# Designing a nanobody against a DUF1439 protein

The target is a DUF1439 domain-containing protein from Pseudomonadota. The nanobody covers a largely hydrophobic surface of helices, strands and loops, bordered by charged residues. Structures and binding outcomes alike are computed; nothing was measured.

Target sequence: MTSSKLHPARRTALRLTAAALGACLLSSCASVLGPRQVELPLHKLQSSLDKRFPINERLLDIFDVQLTRPQLSLVPDQDRVALAVDASVAPPFARAWAGNVAFSGRLYIDPGRAAVMMAEPRVDRLQLGNPDAERQLTRVANTLIDTVARDMPVYAFDQSDLRYAGVQFVPTRIQTTRTGLLVTLEPAK

Starting nanobody: QVQLVESGGGLVQAGDSLRLSCAASGRTSRILLMAWFRQAPGKEREFVAAIVWSGSITYYADSVRGRFTISKDNAKNTVNLRMNSLKSEDTAIYYCAAVVPPAGFLLSPRRFKDYWGQGTQVTVSS

Computed backbone of the complex, before any changes:
């Protein structure tokens, strides 16, 4: 019998609830409560991200912002993730802007916050159809993304989803692979 | 939360200058941009000027370009609007606004947040 929860981030969630259960099912739970590794597959990350799009926001009651077509990719062994989105901005005081934005960052785990964090964020590409404007705006965007990403989790684990057999687990390490994110869970003291 | 308090409004004559200030307090470290809007009686609220906080890039509505200047003071977390060559058409309630990006960025259900001040009246008589 294959539990539908072995790849339980299946199409519905990016939570690591299945990671704890999957480790138990895969390892023949015989009272082993040491560190465990679980994979968060890229295609499941992409599917979950797809469900959040299109993102339609109206900022300050006048800026219509639309983000669509997210495309996620990983840089193996460098713990970096890249995301490209199509973006449009329709300000009332200027011509509407449409283009493609690609940004990336290095992922790490903050065990105390049980969160995936981003370090060294940067805007890698801003395509507006005007190369001179793109270079200038990319520098400004990189200043802004550093401000935005500081002290901001990319993904926060639900603490209740990391409990198994009465033991609280915490994520401690993350590594990019060719196929996804490998997350190390350790028992909390 | 971010709180915004405008000051500097008042009654002036056409051709005069006036300086509005907007003080931001609270959790201000994540402000992405700040802006001034205005609303004249019987009209919709309209954009006046904006400044991108970290890069100091500015934008102006066509109706105020060349007459108004937006600036920021990082040490005081304030944004100023210097208004020169005022016209009767500039009579309005002026609002300060700020945009804060979501915590948890792209994989979070949280949204961008807009914060607005209570406004300050500017009246330009001819």
């Amino acid at each position: 019998m294959t539990s539908s929860k072995l790849h339980p981030a299946r199409r519905t969630a990016l939570r690591l609830t299945a990671a704890a259960l999957g480790a138990c099912l895969l390892s023949s739970c015989a009272s082993v409560l040491g560190p465990r590794q679980v994979e968060l597959p890229l295609h499941k990350l992409q599917s979950s991200l797809d469900k959040r799009f299109p993102i339609n926001e109206r900022l300050l009651d006048i800026f219509d912002v639309q983000l669509t077509r997210p495309q996620l990719s990983l840089v193996p062994d460098q713990d970096r993730v890249a995301l490209a989105v199509d973006a449009s901005v329709a300000p009332p005081f200027a011509r509407a802007w449409a283009g493609n934005v690609a940004f990336s960052g290095r992922l790490y785990i903050d065990p105390g916050r049980a969160a995936v964090m981003m370090a060294e964020p940067r805007v890698d590409r801003l395509q507006l159809g005007n190369p001179d404007a793109e270079r200038q705006l990319t520098r400004v965007a990189n200043t802004l993304i550093d401000t935005v990403a500081r002290d901001m989790p990319v993904y926060a684990f639900d603490q209740s989803d990391l409990r198994y057999a009465g033991v609280q687990f915490v994520p401690t390490r993350i590594q990019t692979t060719r196929t996804g994110l490998l997350v190390t869970l350790e028992p909390a003291k | 939360q971010v709180q915004l308090v405008e000051s500097g409004g008042g009654l002036v004559q056409a051709g005069d200058s006036l300086r509005l200030s907007c003080a931001a307090s609270g959790r201000t470290s994540r402000i992405l941009l700040m802006a001034w809007f205005r609303q004249a009686p019987g009209k919709e609220r309209e954009f006046v000027a904006a400044i991108v906080w970290s890069g100091s890039i500015t934008y102006y509505a066509d109706s105020v370009r060349g007459r108004f200047t937006i600036s920021k003071d990082n040490a005081k977390n304030t944004v100023n609007l210097r208004m020169n060559s005022l016209k009767s058409e500039d009579t309005a309630i002026y609002y300060c606004a700020a945009v804060v990006p979501p915590a948890g960025f792209l994989l979070s259900p949280r949204r961008f947040k807009d914060y607005w001040g209570q406004g300050t009246q500017v009246t330009v008589s001819s």

Numbering is sequential along each chain, not by an antibody scheme. Each round alters the nanobody and is compared with the best design so far, which changes only when a variant improves on it.

## Round 1: arginine in place of Ser29

Problem: What does a positive charge do here in CDR1?

Solution: The model finds binding about equally likely, so serine stays. Either side chain only grazes the target's Thr147, suggesting a peripheral position.

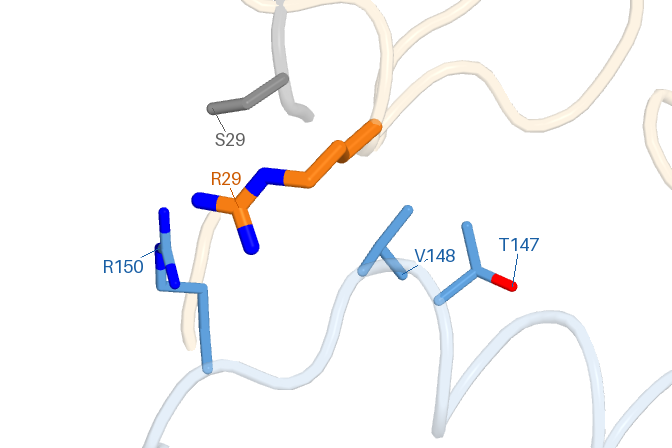
Arginine in place of Ser29 near target Thr147, Val148 and Arg150, with the old side chain gray, the new orange and the target blue. Each close-up shows one of several predicted models, with close polar atoms joined by dashes; the text goes by what most predictions agree on, which may be fewer bonds.

## Round 2: glutamate in place of Asp114

Problem: Does lengthening this CDR3 acid matter?

Solution: Binding becomes far more likely by the model, and glutamate is carried forward. Both acids pack against target Leu60 and hydrogen-bond to its backbone, but aspartate also sits near the negative Asp61. The extra methylene probably relieves that repulsion. Packing against target Phe63 and Pro92 appears elsewhere, although Leu59 packing at this position and a salt bridge to target Glu57 are lost.

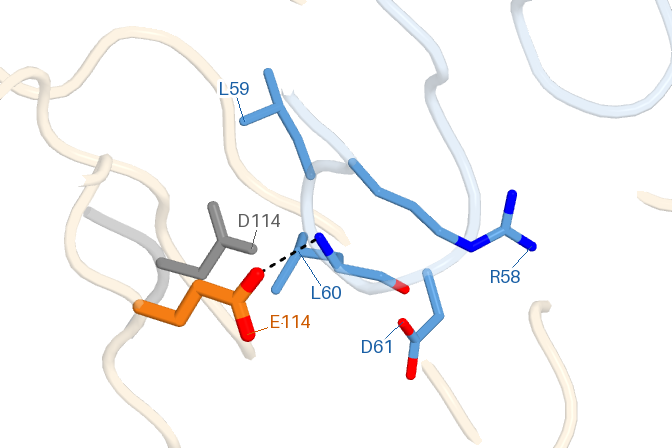
Glutamate in place of Asp114, beside target Leu60 and Asp61.

## Round 3: tryptophan in place of Arg30, methionine in place of Tyr59

Problem: How do these CDR1 and CDR2 substitutions fare together?

Solution: The variant is far less likely to bind, by the model, and has no reliable pose. Arg30 had hydrogen-bonded to the backbone of target Val148, while Tyr59 lay against target Phe63, Pro91, Pro92 and Ala94. Losing either the long donor or the flat ring could be responsible.

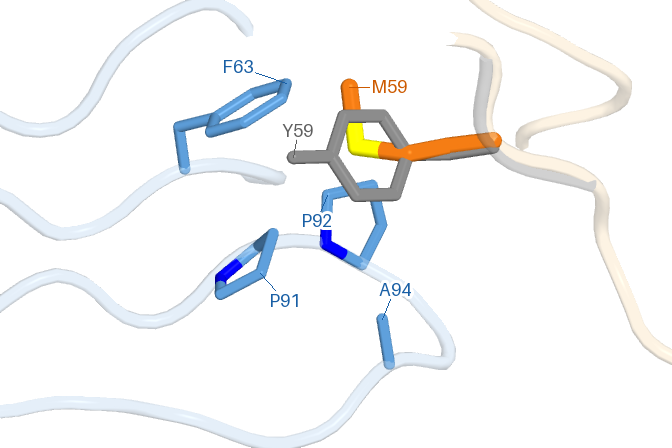
Methionine in place of Tyr59, overlaid on the earlier pose near target Phe63, Pro91, Pro92 and Ala94.

## Round 4: valine in place of Ser54

Problem: What follows from making this CDR2 position hydrophobic?

Solution: The predicted chance of binding hardly moves, and serine remains. Valine keeps contact with target Leu144 and exchanges Thr143 for Val140, apparently an even trade.

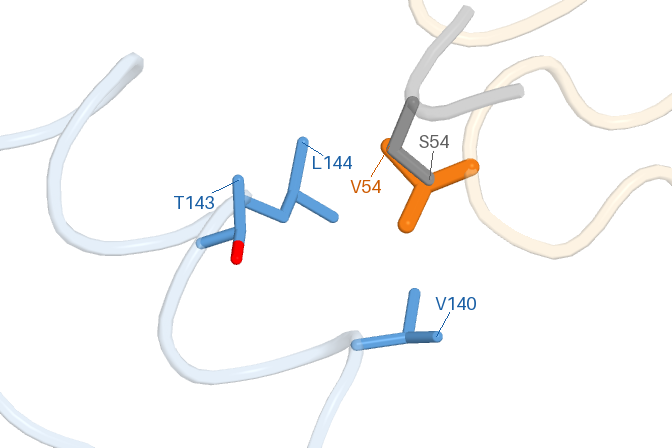
Valine in place of Ser54, near target Val140, Thr143 and Leu144.

## Round 5: tyrosine in place of Leu33

Problem: How does an aromatic ring fare here in CDR1?

Solution: The model rates binding far less likely and cannot place the nanobody confidently. Leucine had packed against target Phe63, in a spot that may lack room for a rigid ring and its hydroxyl.

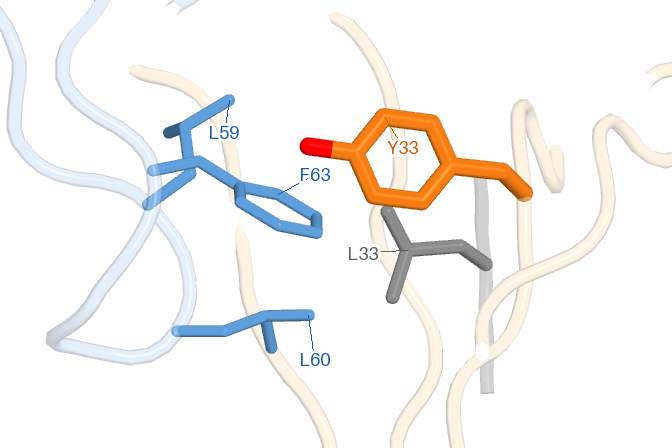
Tyrosine in place of Leu33, with target Leu59, Leu60 and Phe63.

## Round 6: asparagine in place of Leu33, leucine in place of Pro102 and Arg111

Problem: What happens when CDR1 gains an amide and CDR3 two leucines?

Solution: Binding is far less likely in the model, with no dependable pose. Pro102 and Arg111 had only brushed target Met152 and Glu57, respectively. Polar asparagine probably suits target Phe63 poorly, but removing proline could also reshape CDR3.

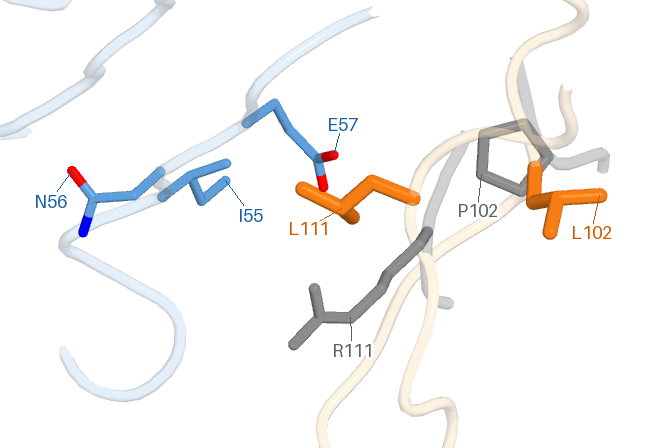
Leucine in place of Arg111 and Pro102, overlaid on the earlier pose with target Ile55, Asn56 and Glu57.

## Round 7: aspartate in place of Ser108 and Glu114

Problem: What do two short acids do in CDR3?

Solution: They leave the design far less likely to bind, by the model, and its pose uncertain. Ser108 had lightly touched target Arg52, and Glu114 had gripped target Leu60. Undoing round 2 plausibly contributes, which leaves Asp108's own effect unknown.

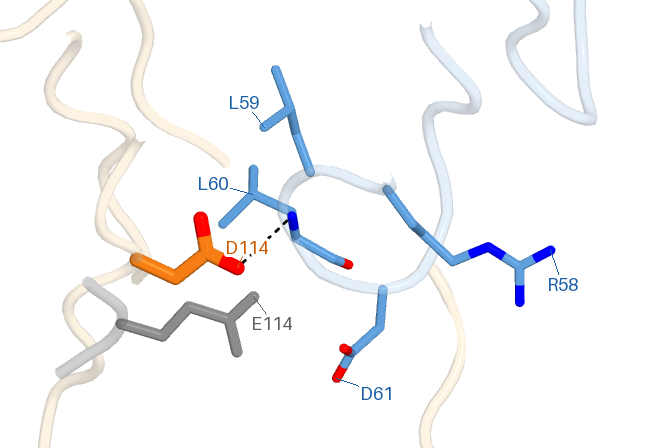
Aspartate in place of Glu114, beside target Leu60 and Asp61.

## Round 8: phenylalanine in place of Leu32 and Leu107, threonine in place of Arg110

Problem: How does the model judge these CDR1 and CDR3 substitutions?

Solution: It finds binding less likely. Phe32 adds target Val140 to its Leu144 contact, and Thr110 skims target Arg52 instead of Glu57. Phe107 keeps target Val154 and reaches Leu45, but gives up Pro153 and Tyr155. Elsewhere, a salt bridge to target Glu57 returns while a hydrogen bond to target Phe93 disappears. No single cause stands out.

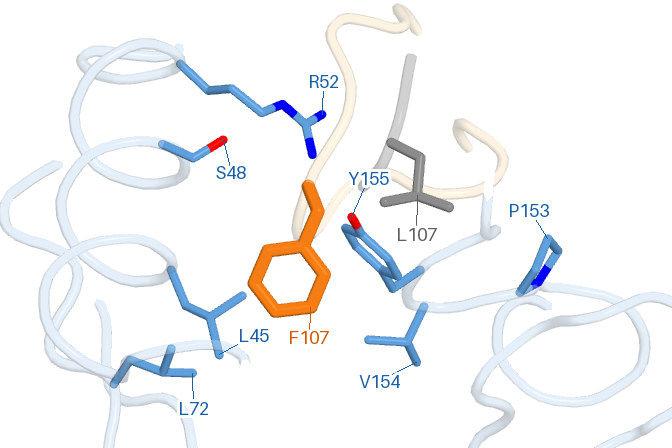
Phenylalanine in place of Leu107, near target Leu45, Pro153, Val154 and Tyr155.

## Round 9: tyrosine in place of Ala35, glutamate in place of Leu107

Problem: What comes of a ring in CDR1 and an acid in CDR3?

Solution: Modelled binding becomes far less likely, and no clear pose emerges. Ala35 had just reached target Leu60, while Leu107 rested on target Pro153, Val154 and Tyr155. Crowding at the first site or burying charge at the second could explain this.

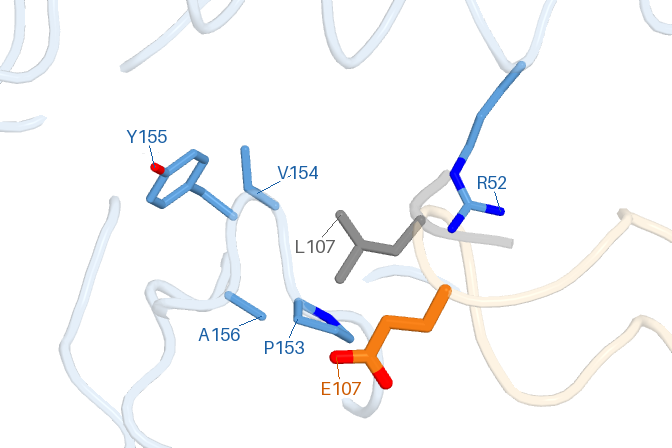
Glutamate in place of Leu107, near target Pro153, Val154 and Tyr155.

## Round 10: phenylalanine in place of Ala35 and Leu107, tyrosine in place of Ala97

Problem: How do three new rings across CDR1 and CDR3 fare?

Solution: This variant is far less likely to bind, according to the model, which settles on no trustworthy pose. Both alanines had bordered target Leu60, so enlarging them together may overfill that space. Leu107's fit against target Val154 and its neighbours may suffer too.

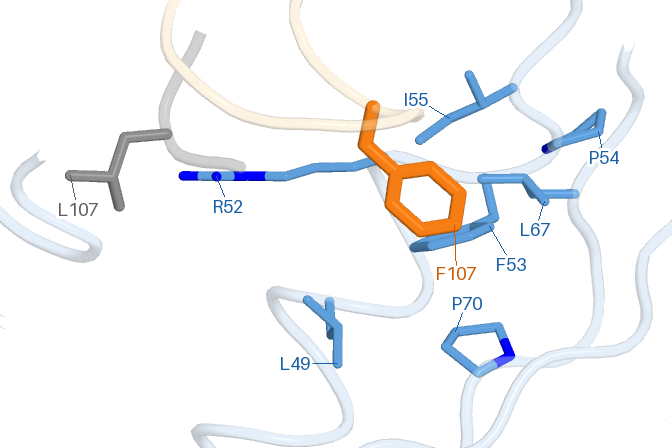
Phenylalanine in place of Leu107, overlaid on the earlier pose with target Leu49, Arg52 and Phe53.

## Round 11: phenylalanine in place of Ala35

Problem: What does this CDR1 substitution do alone?

Solution: It makes binding less likely, by the model. The ring packs against target Leu60 and Phe63, but the nanobody's Leu33 and Tyr59 both lose Phe63. Despite new contacts with target Phe93 and Leu59, the added bulk seems to displace useful packing.

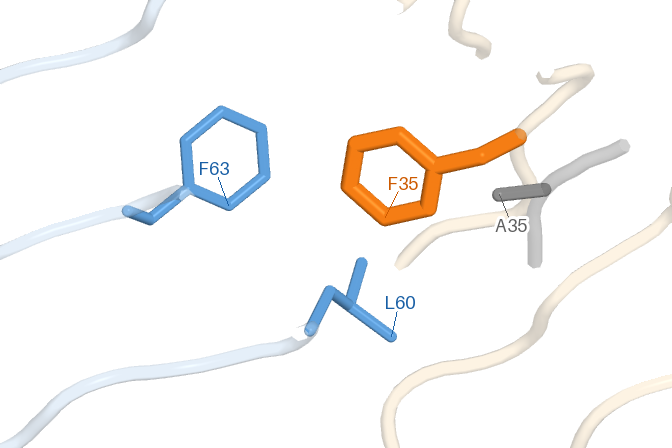
Phenylalanine in place of Ala35, with target Leu60 and Phe63.

## Round 12: phenylalanine in place of Leu32, leucine in place of Phe112

Problem: What if CDR1 gains a ring while CDR3 loses one?

Solution: The model considers binding far less likely and yields no convincing pose. Leu32 had met target Leu144, and Phe112 had covered target Glu57 and Leu59. Both sites stay hydrophobic, so shape probably matters at one or both.

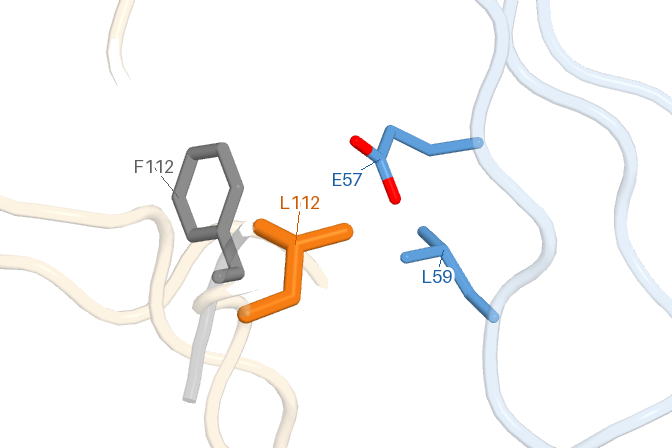
Leucine in place of Phe112, near target Glu57 and Leu59.

## Round 13: glutamate in place of Ser29, isoleucine in place of Val52, glycine in place of Ser56

Problem: How does this combination in CDR1 and CDR2 fare?

Solution: By the model, binding is far more likely, and all three are carried forward. Ile52 packs against target Phe63, whereas valine met Leu144. Glu29 and Gly56 make no lasting target contact, where the serines made only faint ones. Elsewhere, the nanobody's Phe105 gains target Val148 and Met152, while its Ile57 loses target Val140. Better hydrophobic seating is plausible, but no substitution can be credited alone.

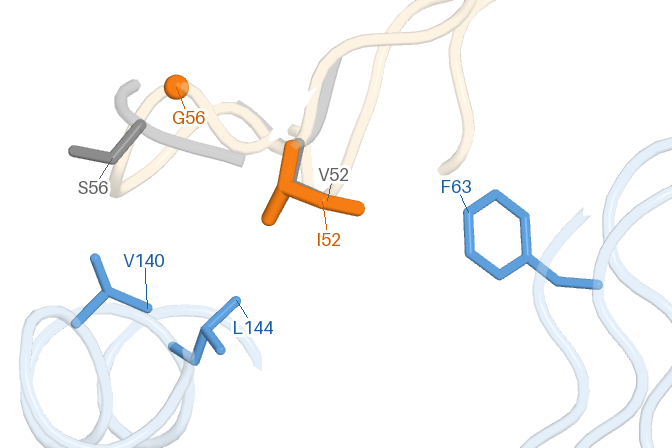
Isoleucine in place of Val52 and glycine in place of Ser56, with target Phe63, Val140 and Leu144.

## Round 14: serine in place of Ala103, leucine in place of Ser108

Problem: What follows from shifting a hydroxyl along CDR3?

Solution: The predicted likelihood of binding falls sharply. Ser103 only grazes target Pro153, which alanine packed against. Leu108 reaches target Val154, but the position's backbone hydrogen bond to target Arg52 is gone, and neighbouring Leu107 loses target Tyr155. The loop may sit less snugly.

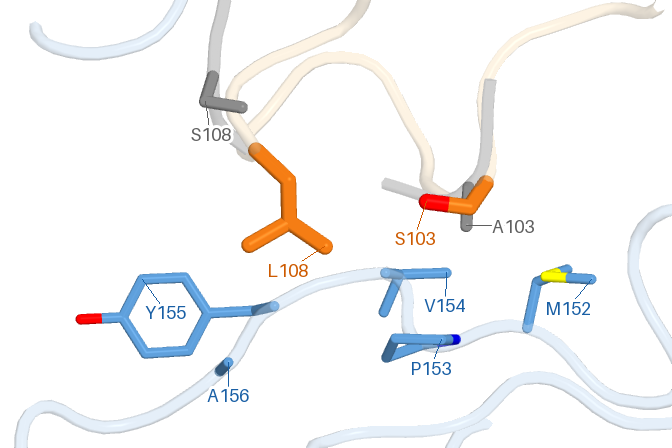
Leucine in place of Ser108 and serine in place of Ala103, with the old binder overlaid on the new pose near target Pro153, Val154 and Tyr155.

## Round 15: lysine in place of Leu32

Problem: What does a charge do at this CDR1 position?

Solution: Binding becomes far less likely in the model. Leucine had lightly touched target Leu59, Leu144, Thr147 and Val148; lysine brushes only Leu144 and Thr147. Other nanobody residues lose packing against target Phe63, Leu59 and Val148, suggesting that charge in these greasy surroundings unsettles the wider interface.

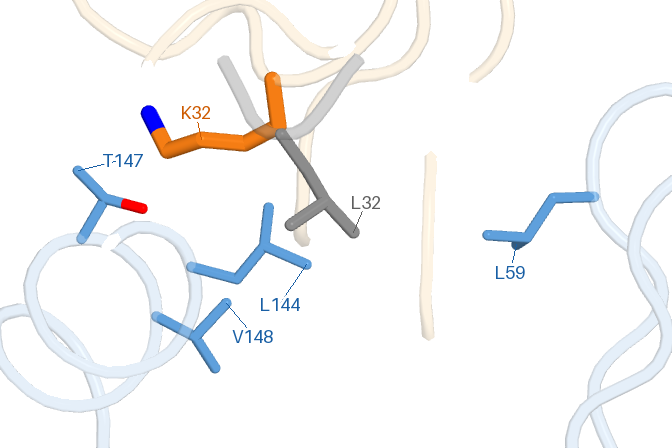
Lysine in place of Leu32, with target Leu59, Leu144, Thr147 and Val148.

## Round 16: leucine in place of Pro101 and Phe105

Problem: How do leucines fare at these CDR3 positions?

Solution: The model makes this design far less likely to bind. Leu101 extends proline's contact with target Val148 to Leu144 and Thr147. Leu105 keeps target Ile55 but loses Val148, Met152 and a backbone hydrogen bond to Arg52. Those losses, or greater flexibility without proline, may outweigh the gains.

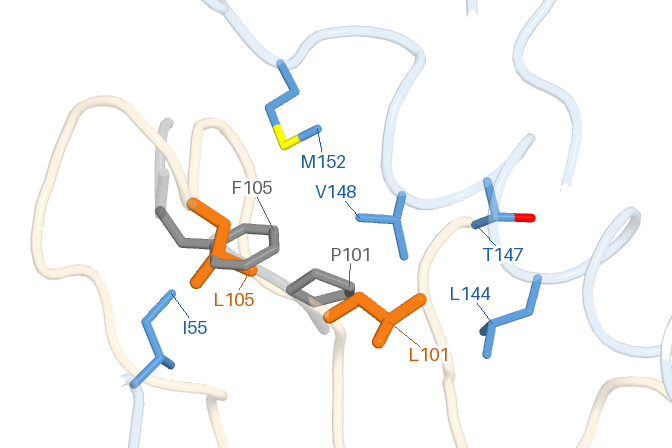
Leucine in place of Phe105 and Pro101, with target Ile55, Leu144, Val148 and Met152.

## Round 17: serine in place of Gly104, isoleucine in place of Phe105

Problem: What do these adjacent CDR3 substitutions do?

Solution: They make binding more likely, by the model, and both are kept. Glycine barely reached target Pro153; serine packs against it and hydrogen-bonds to its backbone. Ile105 retains target Val148 and Met152 but releases Ile55 and Arg52. The nanobody's Leu106 and Ser108 gain hydrogen bonds to that arginine. Together, the substitutions seem to anchor the loop better.

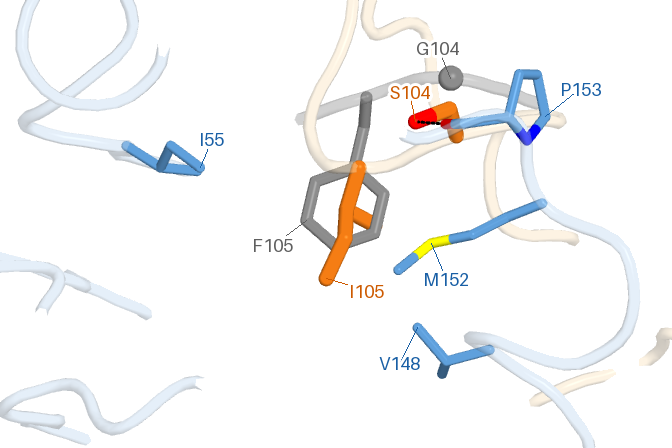
Isoleucine in place of Phe105 and serine in place of Gly104, with target Ile55, Val148, Met152 and Pro153.

## Round 18: glutamine in place of Leu32, histidine in place of Ser104

Problem: How do these polar substitutions in CDR1 and CDR3 fare?

Solution: Predicted binding is far less likely, with no secure pose. Glutamine brings polarity to leucine's spot near target Leu144, and histidine may be too large to reproduce serine's bond to target Pro153. Either could be responsible.

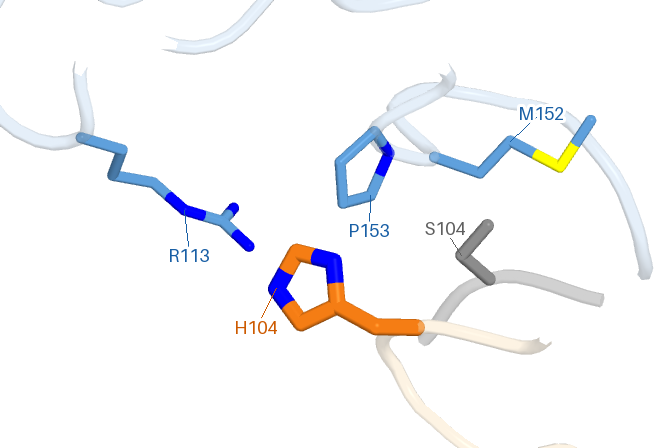
Histidine in place of Ser104, overlaid on the earlier pose near target Arg113, Met152 and Pro153.

## The final design

The best design overall comes from round 17 and carries Glu29, Ile52, Gly56, Ser104, Ile105 and Glu114. The model is confident of its interface and finds it far more likely to bind than the starting nanobody.

Final sequence: QVQLVESGGGLVQAGDSLRLSCAASGRTERILLMAWFRQAPGKEREFVAAIIWSGGITYYADSVRGRFTISKDNAKNTVNLRMNSLKSEDTAIYYCAAVVPPASILLSPRRFKEYWGQGTQVTVSS

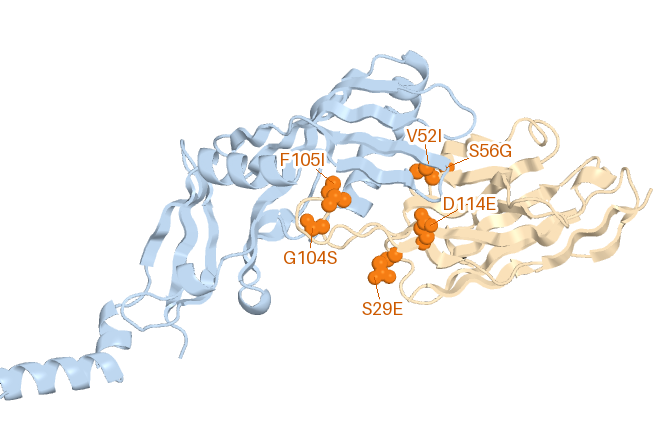
The final complex, with the target pale blue, the nanobody pale orange and side chains that differ from the start as orange spheres.

## What this target wants from a binder

The predictions favor hydrophobic cover for target Leu60, Ile62 and Phe63, supplied by the nanobody's Leu33, Phe37, Ile52, Ala97, Val99 and Trp116. Its aromatic Phe47 and Tyr59 meet the target loop from Pro91 to Ala94, and its Phe112 covers target Leu59. At nanobody position 114, glutamate is favored over aspartate, probably because it bonds to target Leu60 while avoiding Asp61.

Along the target's Val148 and Met152 to Tyr155, the predictions favor aliphatic Ile105, Leu106 and Leu107 in CDR3. Small serines at nanobody positions 104 and 108 supply hydrogen bonds to target Pro153 and Arg52.

They disfavor lysine at nanobody position 32, tyrosine at 33 and phenylalanine at 35, each tested alone. Combined substitutions suggest, less firmly, keeping its Arg30, Tyr59, Pro101 and Leu107, and avoiding added bulk beside target Leu60.